The starting design was a 126-residue nanobody (VHH) directed at an HTH hxlR-type domain-containing protein from candidate division MSBL1. Residues are numbered sequentially along each chain, not by an antibody scheme.

Target sequence: MNEDKVVSAMDNLLCRKWTLRLLMNLQANSPRRFNEISNDLSGISSKTLSKRLKTLKAKSIIKRKSYSEIPPRVEYSLTEKGEKLIKSFDDVMKWAENWM

Starting nanobody: QVQLVESGGGSVQAGGSLRLSCAASGNTDSLKSYGWFRQAPGKEREGVAALSRVFLVPYYADSVKGRFTVSLDNAKNTVYLQMNSLKPEDTALYYCAAASKLSWRDLLKLELYDYWGQGTQVTVSA

Structure prediction before any mutation:
Amino acid sequence: MNEDKVVSAMDNLLCRKWTLRLLMNLQANSPRRFNEISNDLSGISSKTLSKRLKTLKAKSIIKRKSYSEIPPRVEYSLTEKGEKLIKSFDDVMKWAENWM
Amino acid sequence: QVQLVESGGGSVQAGGSLRLSCAASGNTDSLKSYGWFRQAPGKEREGVAALSRVFLVPYYADSVKGRFTVSLDNAKNTVYLQMNSLKPEDTALYYCAAASKLSWRDLLKLELYDYWGQGTQVTVSA
């Protein structure tokens, strides 16, 4: 039953505060570290950002990559699935630009 | 309609910091985004950083990511560019720009912007 999964993804992820802005940030500025995202999205708490990143990673919309450097570096970026998701908003945004 | 006035430019040694300000006046409620652009001698004007007023998402050129921060004080209609870890390659005339139409991608494209300031010079010595 994929319909329940689609509705759940909309309600619990895509329509939640910060999700679209987080995806926009990664589309525009990837790769990004946690603190860079936190600074870019002024007003987001660390708890909320962590939760959004966990959910997006669990849905394979973003990826987290850890580099074995000194000091260690952790970066976030969009997956192919995430790139296709954010691109699907192009038509919605063009509609909003013309009609809102 | 809209006027943009930049300030804060100057000379600094490599590794230093500067903060640019751009005060917007006139019909500022119509503005949807602010951008910072720069032009070095003999080069084309390029986008540096931008901020959507609607989505509150910053956009950065690869060359400045991690070093520059764009921010907005809506109450003062003033956009800022904090420039840290400056390099001689950052030497340029820096322009503030503003756009009245909504955009959510490509905020570093010159064609988006309707209003431009006169620019402020930033010089970074080795």

All structures and binding effects described here were computed rather than measured, and they may be mistaken.

The nanobody sat against a largely helical surface, using CDR2 and CDR3. In CDR2, the backbones of Phe55 and Leu56 hydrogen-bonded to target Arg21, while the Phe55 ring lay against target Met24 and Met93. Val57, Pro58 and Tyr59 covered target Asn25, Asp40 and Ala28, respectively, and Pro58 joined framework residues Tyr60 and Lys65 around target Asn29. In CDR3, Trp104 rested on target Met24, Ile86, Asp90 and Met93, Arg105 formed a salt bridge with target Asp90, and Leu102 touched target Glu97.

Each variant was built on, and compared with, the best design up to that point, called the reference.

## Variant 1

The predicted effect of Phe55 to Trp with Tyr59 to His, both in CDR2, was positive. Trp55 kept the contacts with target Arg21, Met24 and Met93, and His59 still lay against target Ala28. Binder Trp104 gained a backbone hydrogen bond to target Glu97. The larger indole may have covered the two methionines more fully, although the edits were not tested separately. Both were carried forward.

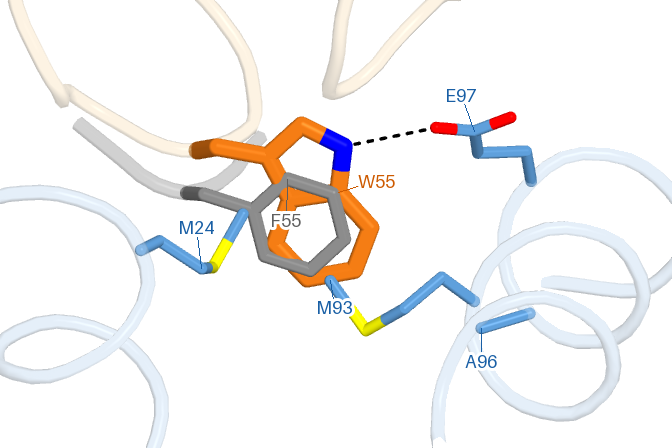
Phe55 to Trp beside target Met24, Met93, Ala96 and Glu97, with the old side chain gray, the new one orange and target residues blue. Only one of the repeated predictions is pictured each time, with dashes for its possible hydrogen bonds; the description keeps to bonds found in a majority of the models.

## Variant 2

For Trp55 to Tyr with Pro58 to Leu, the computed result was a large loss of binding. The complex could not be modelled reliably, so the new contacts were unknown. Tyrosine offered the target's methionines a smaller, more polar ring, and leucine removed proline's backbone restraint where CDR2 met target Asn29 and Asp40. Either could have contributed.

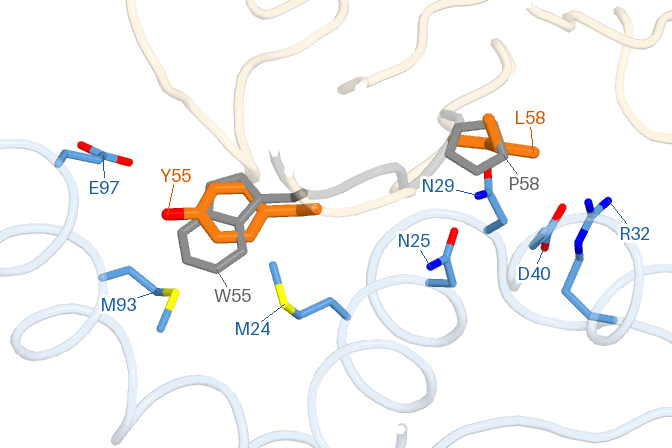
Trp55 to Tyr and Pro58 to Leu, with target Met24, Asn29, Asp40 and Met93.

## Variant 3

Relative to the reference, Val57 to Met in CDR2 with Leu102 to Asn in CDR3 was predicted to favor complex formation. Met57 retained valine's contacts with target Arg21, Met24 and Asn25. Asn102 added a hydrogen bond to target Glu97, which a leucine side chain cannot make, suggesting a better match to this acidic residue.

Elsewhere in the binder, Trp55 reached target Ala96 but lost its backbone bond to target Arg21, while Trp104 and the Arg105 backbone gained hydrogen bonds to target Asp90 and Gln27, respectively. Both edits entered the reference, their individual shares unresolved.

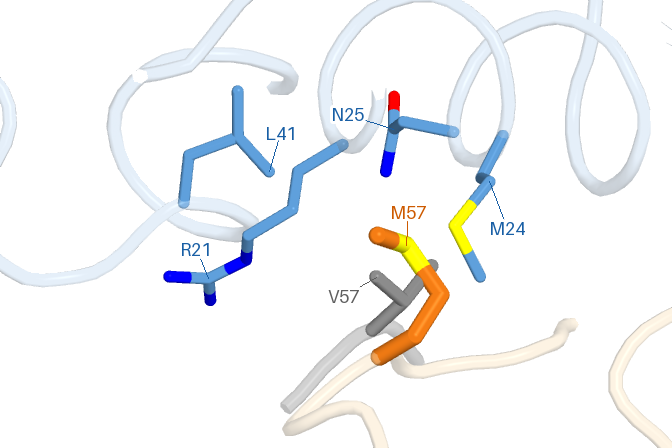
Val57 to Met, with target Arg21, Met24, Asn25 and Leu41.

## Variant 4

With His59 to Tyr in CDR2 and Ser103 to Asp in CDR3, binding was expected to be stronger than the reference's. The restored tyrosine met target Ala28 as histidine had, and Asp103, like serine, only grazed target Glu97. Binder Met57 lost its contact with target Arg21. These contacts did not explain the gain. Both edits were kept.

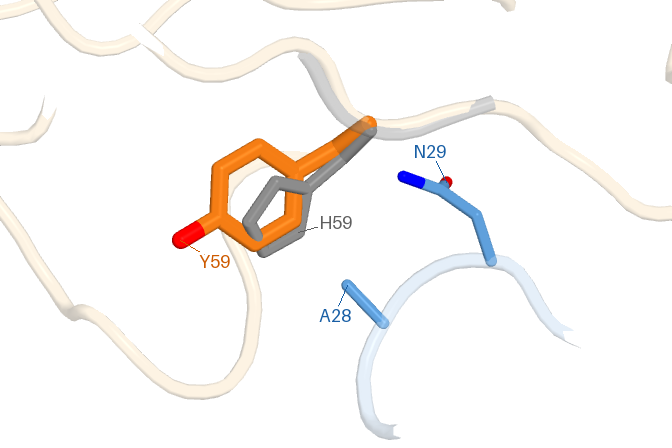
His59 to Tyr, with target Ala28 and Asn29.

## Variant 5

Introduced together, Trp55 to Asn and Asn102 to Tyr were a major setback for predicted binding. No dependable bound arrangement emerged. In the reference, Trp55 spanned target Met24, Met93, Ala96 and Glu97, and both it and Asn102 hydrogen-bonded to that glutamate. A small amide at 55 probably could not cover this mostly nonpolar patch, and tyrosine at 102 may have been too long to reproduce asparagine's bond.

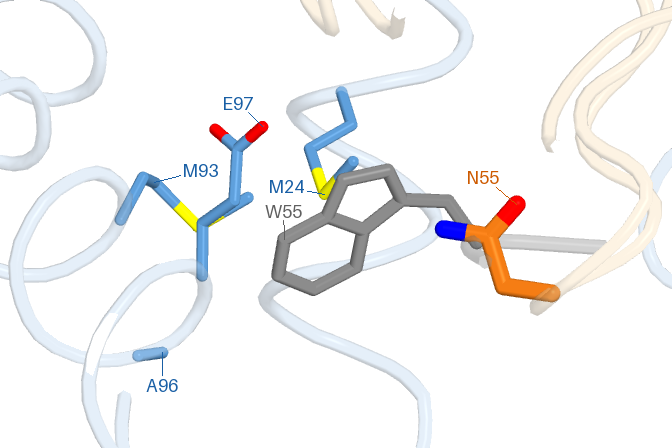
Trp55 to Asn, with target Met24, Met93, Ala96 and Glu97.

## Variant 6

Carrying Ser100 to Thr and Leu110 to Gln, the nanobody was predicted to bind about as well as the reference. Neither CDR3 position touched the target consistently before or after, which probably explains the tolerance. Binder Asn102 made some additional contact with target Glu97, but the edits were not retained.

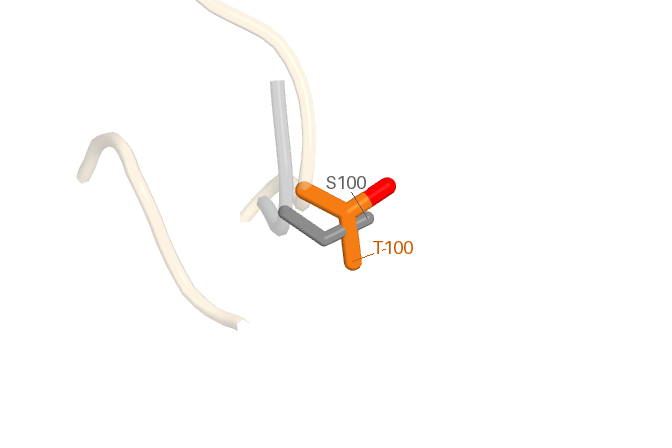
Ser100 to Thr, with no target residue close enough to be drawn.

## Variant 7

The modelled effect of Trp55 to Met with Asn102 to Arg was strongly negative. The nanobody could not be placed with confidence. Methionine is nonpolar but lacks the indole's broad face and its hydrogen-bond donor. Arginine might seem a natural partner for target Glu97, yet any charge attraction was evidently insufficient in this combination.

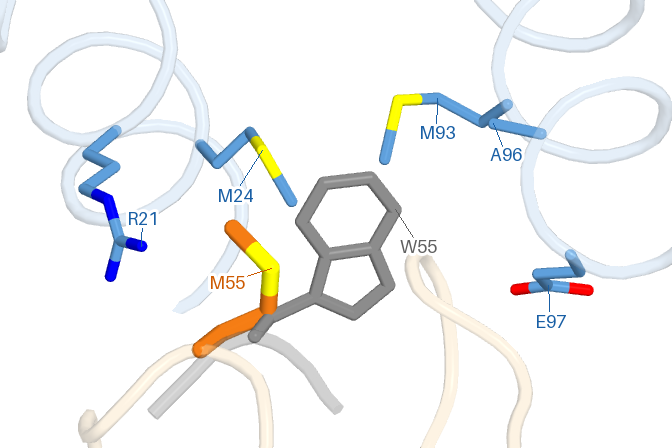
Trp55 to Met, with target Arg21, Met24, Met93, Ala96 and Glu97.

## Variant 8

The prediction for Trp55 to Leu with Met57 to Arg was a steep loss of binding. The resulting complex was too uncertain to assign contacts. Leucine reduced the surface available to the target's methionines, while arginine put a positive charge where Met57 had lain against target Met24 and Asn25, near target Arg21. Poorer packing and charge repulsion were both plausible causes.

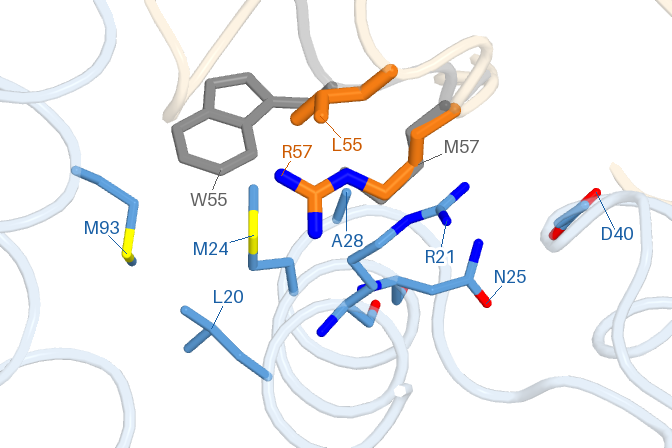
Trp55 to Leu and Met57 to Arg laid onto the earlier design's pose, with target Arg21, Met24, Asn25 and Met93.

## Variant 9

Ser33 to Asn in CDR1 with Trp55 to Phe appeared, in the model, to strongly disfavor complex formation. Neither residue at 33 made lasting contact with the target. Phe55 still met target Met24 and Met93 but gave up Ala96 and Glu97, including the hydrogen bond. Binder Leu56 lost its backbone bond to target Arg21, while Asn102 gained some contact with target Glu97. The smaller ring was the likelier cause, though an indirect effect of Asn33 remained possible.

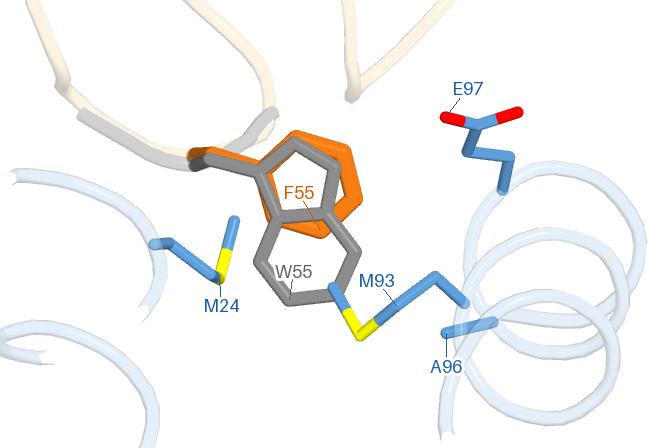
Trp55 to Phe, with target Met24, Met93, Ala96 and Glu97.

## Variant 10

For the variant with Trp55 to Thr and Tyr59 to Asn, binding was expected to be far weaker than the reference's. Modelling gave no trustworthy complex. Two CDR2 aromatics had become small polar residues, presumably withdrawing cover from both the target's methionine patch and its Ala28.

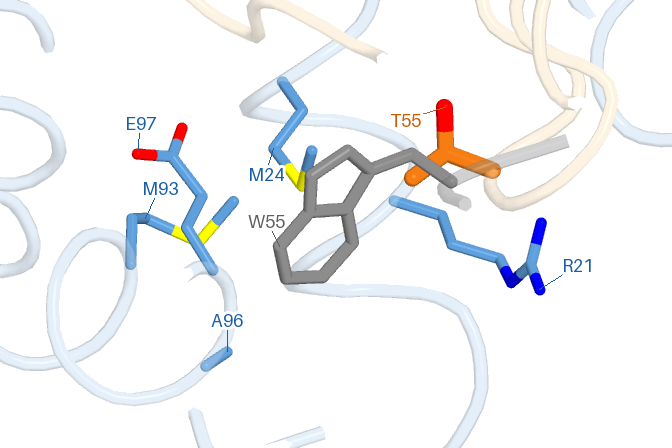
Trp55 to Thr, with target Arg21, Met24, Met93, Ala96 and Glu97.

## Variant 11

In this nanobody, Pro58 to Leu with Asn102 to Arg was a severe setback for computed binding. The bound position was again unresolved, this time with Trp55 intact. Losing proline may have loosened CDR2 beside target Asn29 and Asp40, and the long arginine may have fitted poorly where asparagine had bonded to target Glu97.

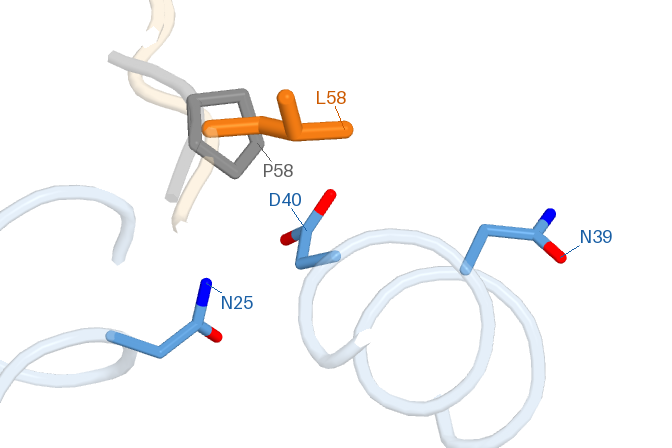
Pro58 to Leu, with target Asn25, Asn39 and Asp40.

## Variant 12

Carrying Trp55 to Phe and Asn102 to Leu, the nanobody was predicted to bind worse than the reference. Both restored starting residues touched target Glu97, but neither side chain could hydrogen-bond to it. Phe55 kept target Met24 and Met93 while losing Ala96, and binder Leu56 lost its backbone bond to target Arg21. The result suggested that Glu97 was better served by donors than by nonpolar contact alone.

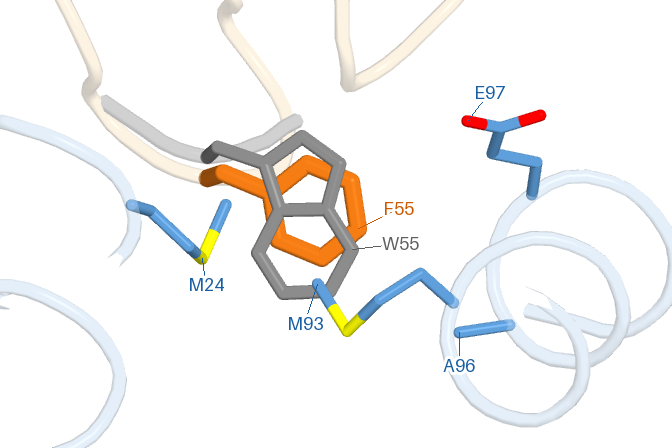
Trp55 to Phe, with target Met24, Met93, Ala96 and Glu97.

## Variant 13

The computed effect of Leu56 to Val in CDR2 with Asp103 to Met in CDR3 was sharply negative. Val56 kept the backbone bond to target Arg21, and Met103 remained at the fringe of target Glu97. The differences lay among their neighbors in the binder: Trp104 lost its hydrogen bond to target Asp90, Asn102 shifted its bond from the Glu97 side chain to that residue's backbone, and Met57 regained target Arg21. The edits may therefore have acted by changing loop shape.

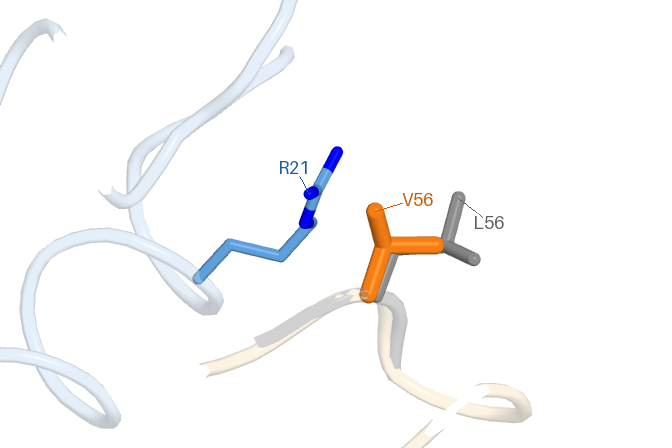
Leu56 to Val, with target Arg21.

## Variant 14

For Asp103 to Ile with Arg105 to Lys, the modelled result was a large loss of binding. No reliable complex was obtained. Lysine preserved the charge but not arginine's flat, multi-donor group, which may have mattered for the salt bridge to target Asp90. Alternatively, a nonpolar residue at 103 may have disturbed CDR3, as might also have happened in variant 13.

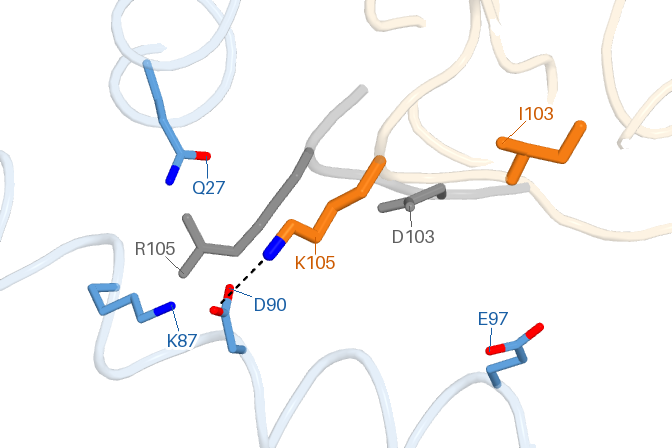
Arg105 to Lys and Asp103 to Ile, with target Gln27, Lys87, Asp90 and Glu97.

## Variant 15

Relative to the reference, Trp55 to Phe with Pro58 to Ser was predicted to greatly disfavor complex formation. Phe55 lost target Ala96 and the hydrogen bond to target Glu97. Ser58 kept the backbone bond to target Asn29 but no longer touched target Asp40. Binder Met57 lost target Asn25, and Trp104 lost its bond to target Asp90 and its packing against Glu97. Both loops thus seemed less well seated.

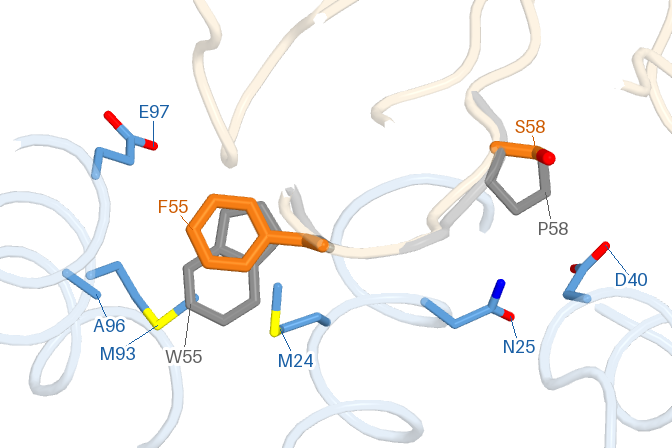
Trp55 to Phe and Pro58 to Ser, with target Met24, Asn25, Asp40, Met93, Ala96 and Glu97.

## Variant 16

With Asn102 to Tyr and Trp104 to Phe, expected binding fell far below the reference's. Tyr102 touched target Glu97 without hydrogen-bonding to it. Trp104 had spanned target Met24, Ile86, Asp90, Met93 and Glu97, bonding to both acids, whereas Phe104 reached only Asp90 and Met93 and made neither bond. The site apparently needed the indole's breadth and its NH donor, though Tyr102 may have shared the blame.

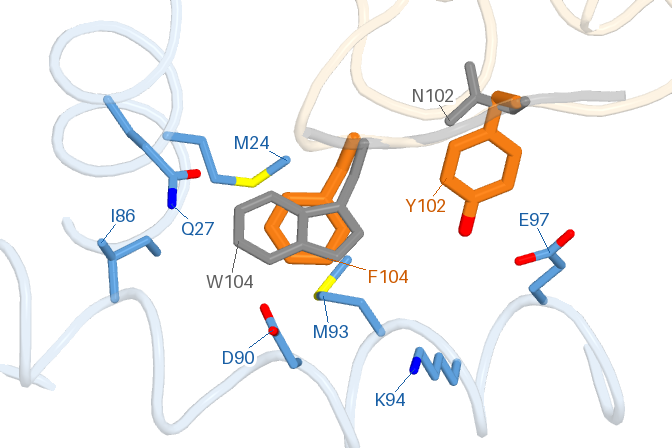
Trp104 to Phe and Asn102 to Tyr, with target Met24, Ile86, Asp90, Met93 and Glu97.

## Variant 17

Introduced together, Pro58 to Lys and Trp104 to Leu were a substantial setback for predicted binding. The nanobody's placement remained uncertain. Leucine probably could not fill the tryptophan's site, and lysine, although opposite in charge to nearby target Asp40, lacked proline's rigidity.

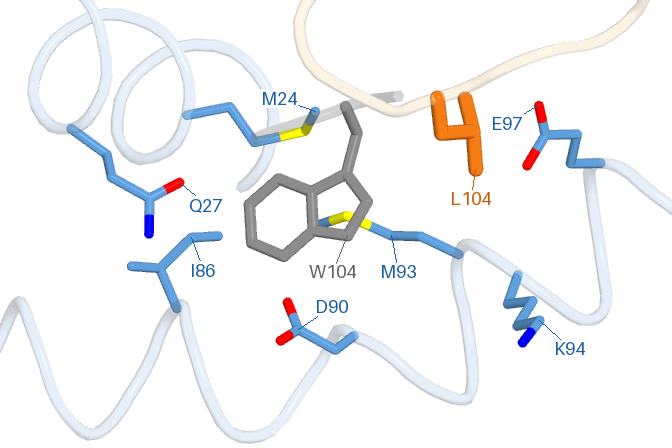
Trp104 to Leu, with target Met24, Ile86, Asp90, Met93 and Glu97.

## The final design

Variant 4 was the best design overall, with a confidently modelled interface and far better predicted binding than the start. Its net edits were Phe55 to Trp, Val57 to Met, Leu102 to Asn and Ser103 to Asp.

Final nanobody: QVQLVESGGGSVQAGGSLRLSCAASGNTDSLKSYGWFRQAPGKEREGVAALSRVWLMPYYADSVKGRFTVSLDNAKNTVYLQMNSLKPEDTALYYCAAASKNDWRDLLKLELYDYWGQGTQVTVSA

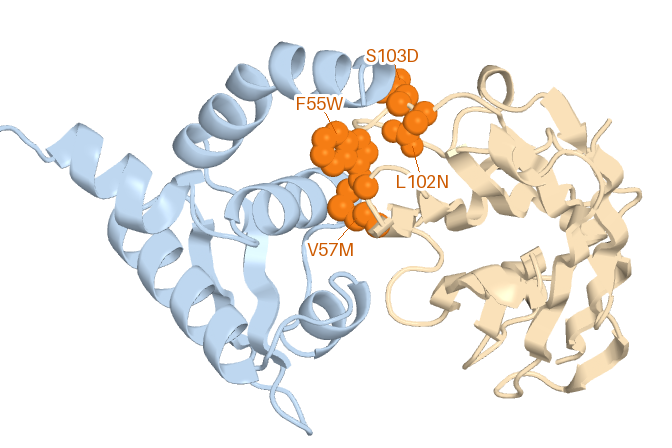
The final complex, with the target pale blue, the binder pale orange and side chains that differ from the start as orange spheres.

## What the target wants from a binder

The predictions favored two tryptophans, at binder positions 55 and 104, sharing the nonpolar patch formed by target Met24 and Met93 and hydrogen-bonding to the acids at its rim. Trp55 extended to target Ala96 and Glu97, and Trp104 to target Ile86 and Asp90. Around them, the favored partners were a short donor, Asn102, for target Glu97, and Arg105 for target Asp90.

In CDR2, the predictions favored Leu56 with its backbone bonded to target Arg21, a flexible nonpolar Met57 against target Met24 and Asn25, a rigid Pro58 beside target Asp40, and an aromatic residue at 59 over target Ala28. Framework Tyr60 and Lys65 completed the interface around target Asn29, Ser30 and Arg32 but were never varied. Asp103 was favored despite minimal contact, while positions 100 and 110 tolerated the edits tried.

The changes to avoid, on these predictions, were smaller side chains at 55 or 104, replacement of Pro58, bulky or nonpolar residues at 102 and 103, arginine at 57 and lysine at 105. Because every variant carried two edits, these preferences are inferences, best supported where they recurred with different partners, as for Trp55.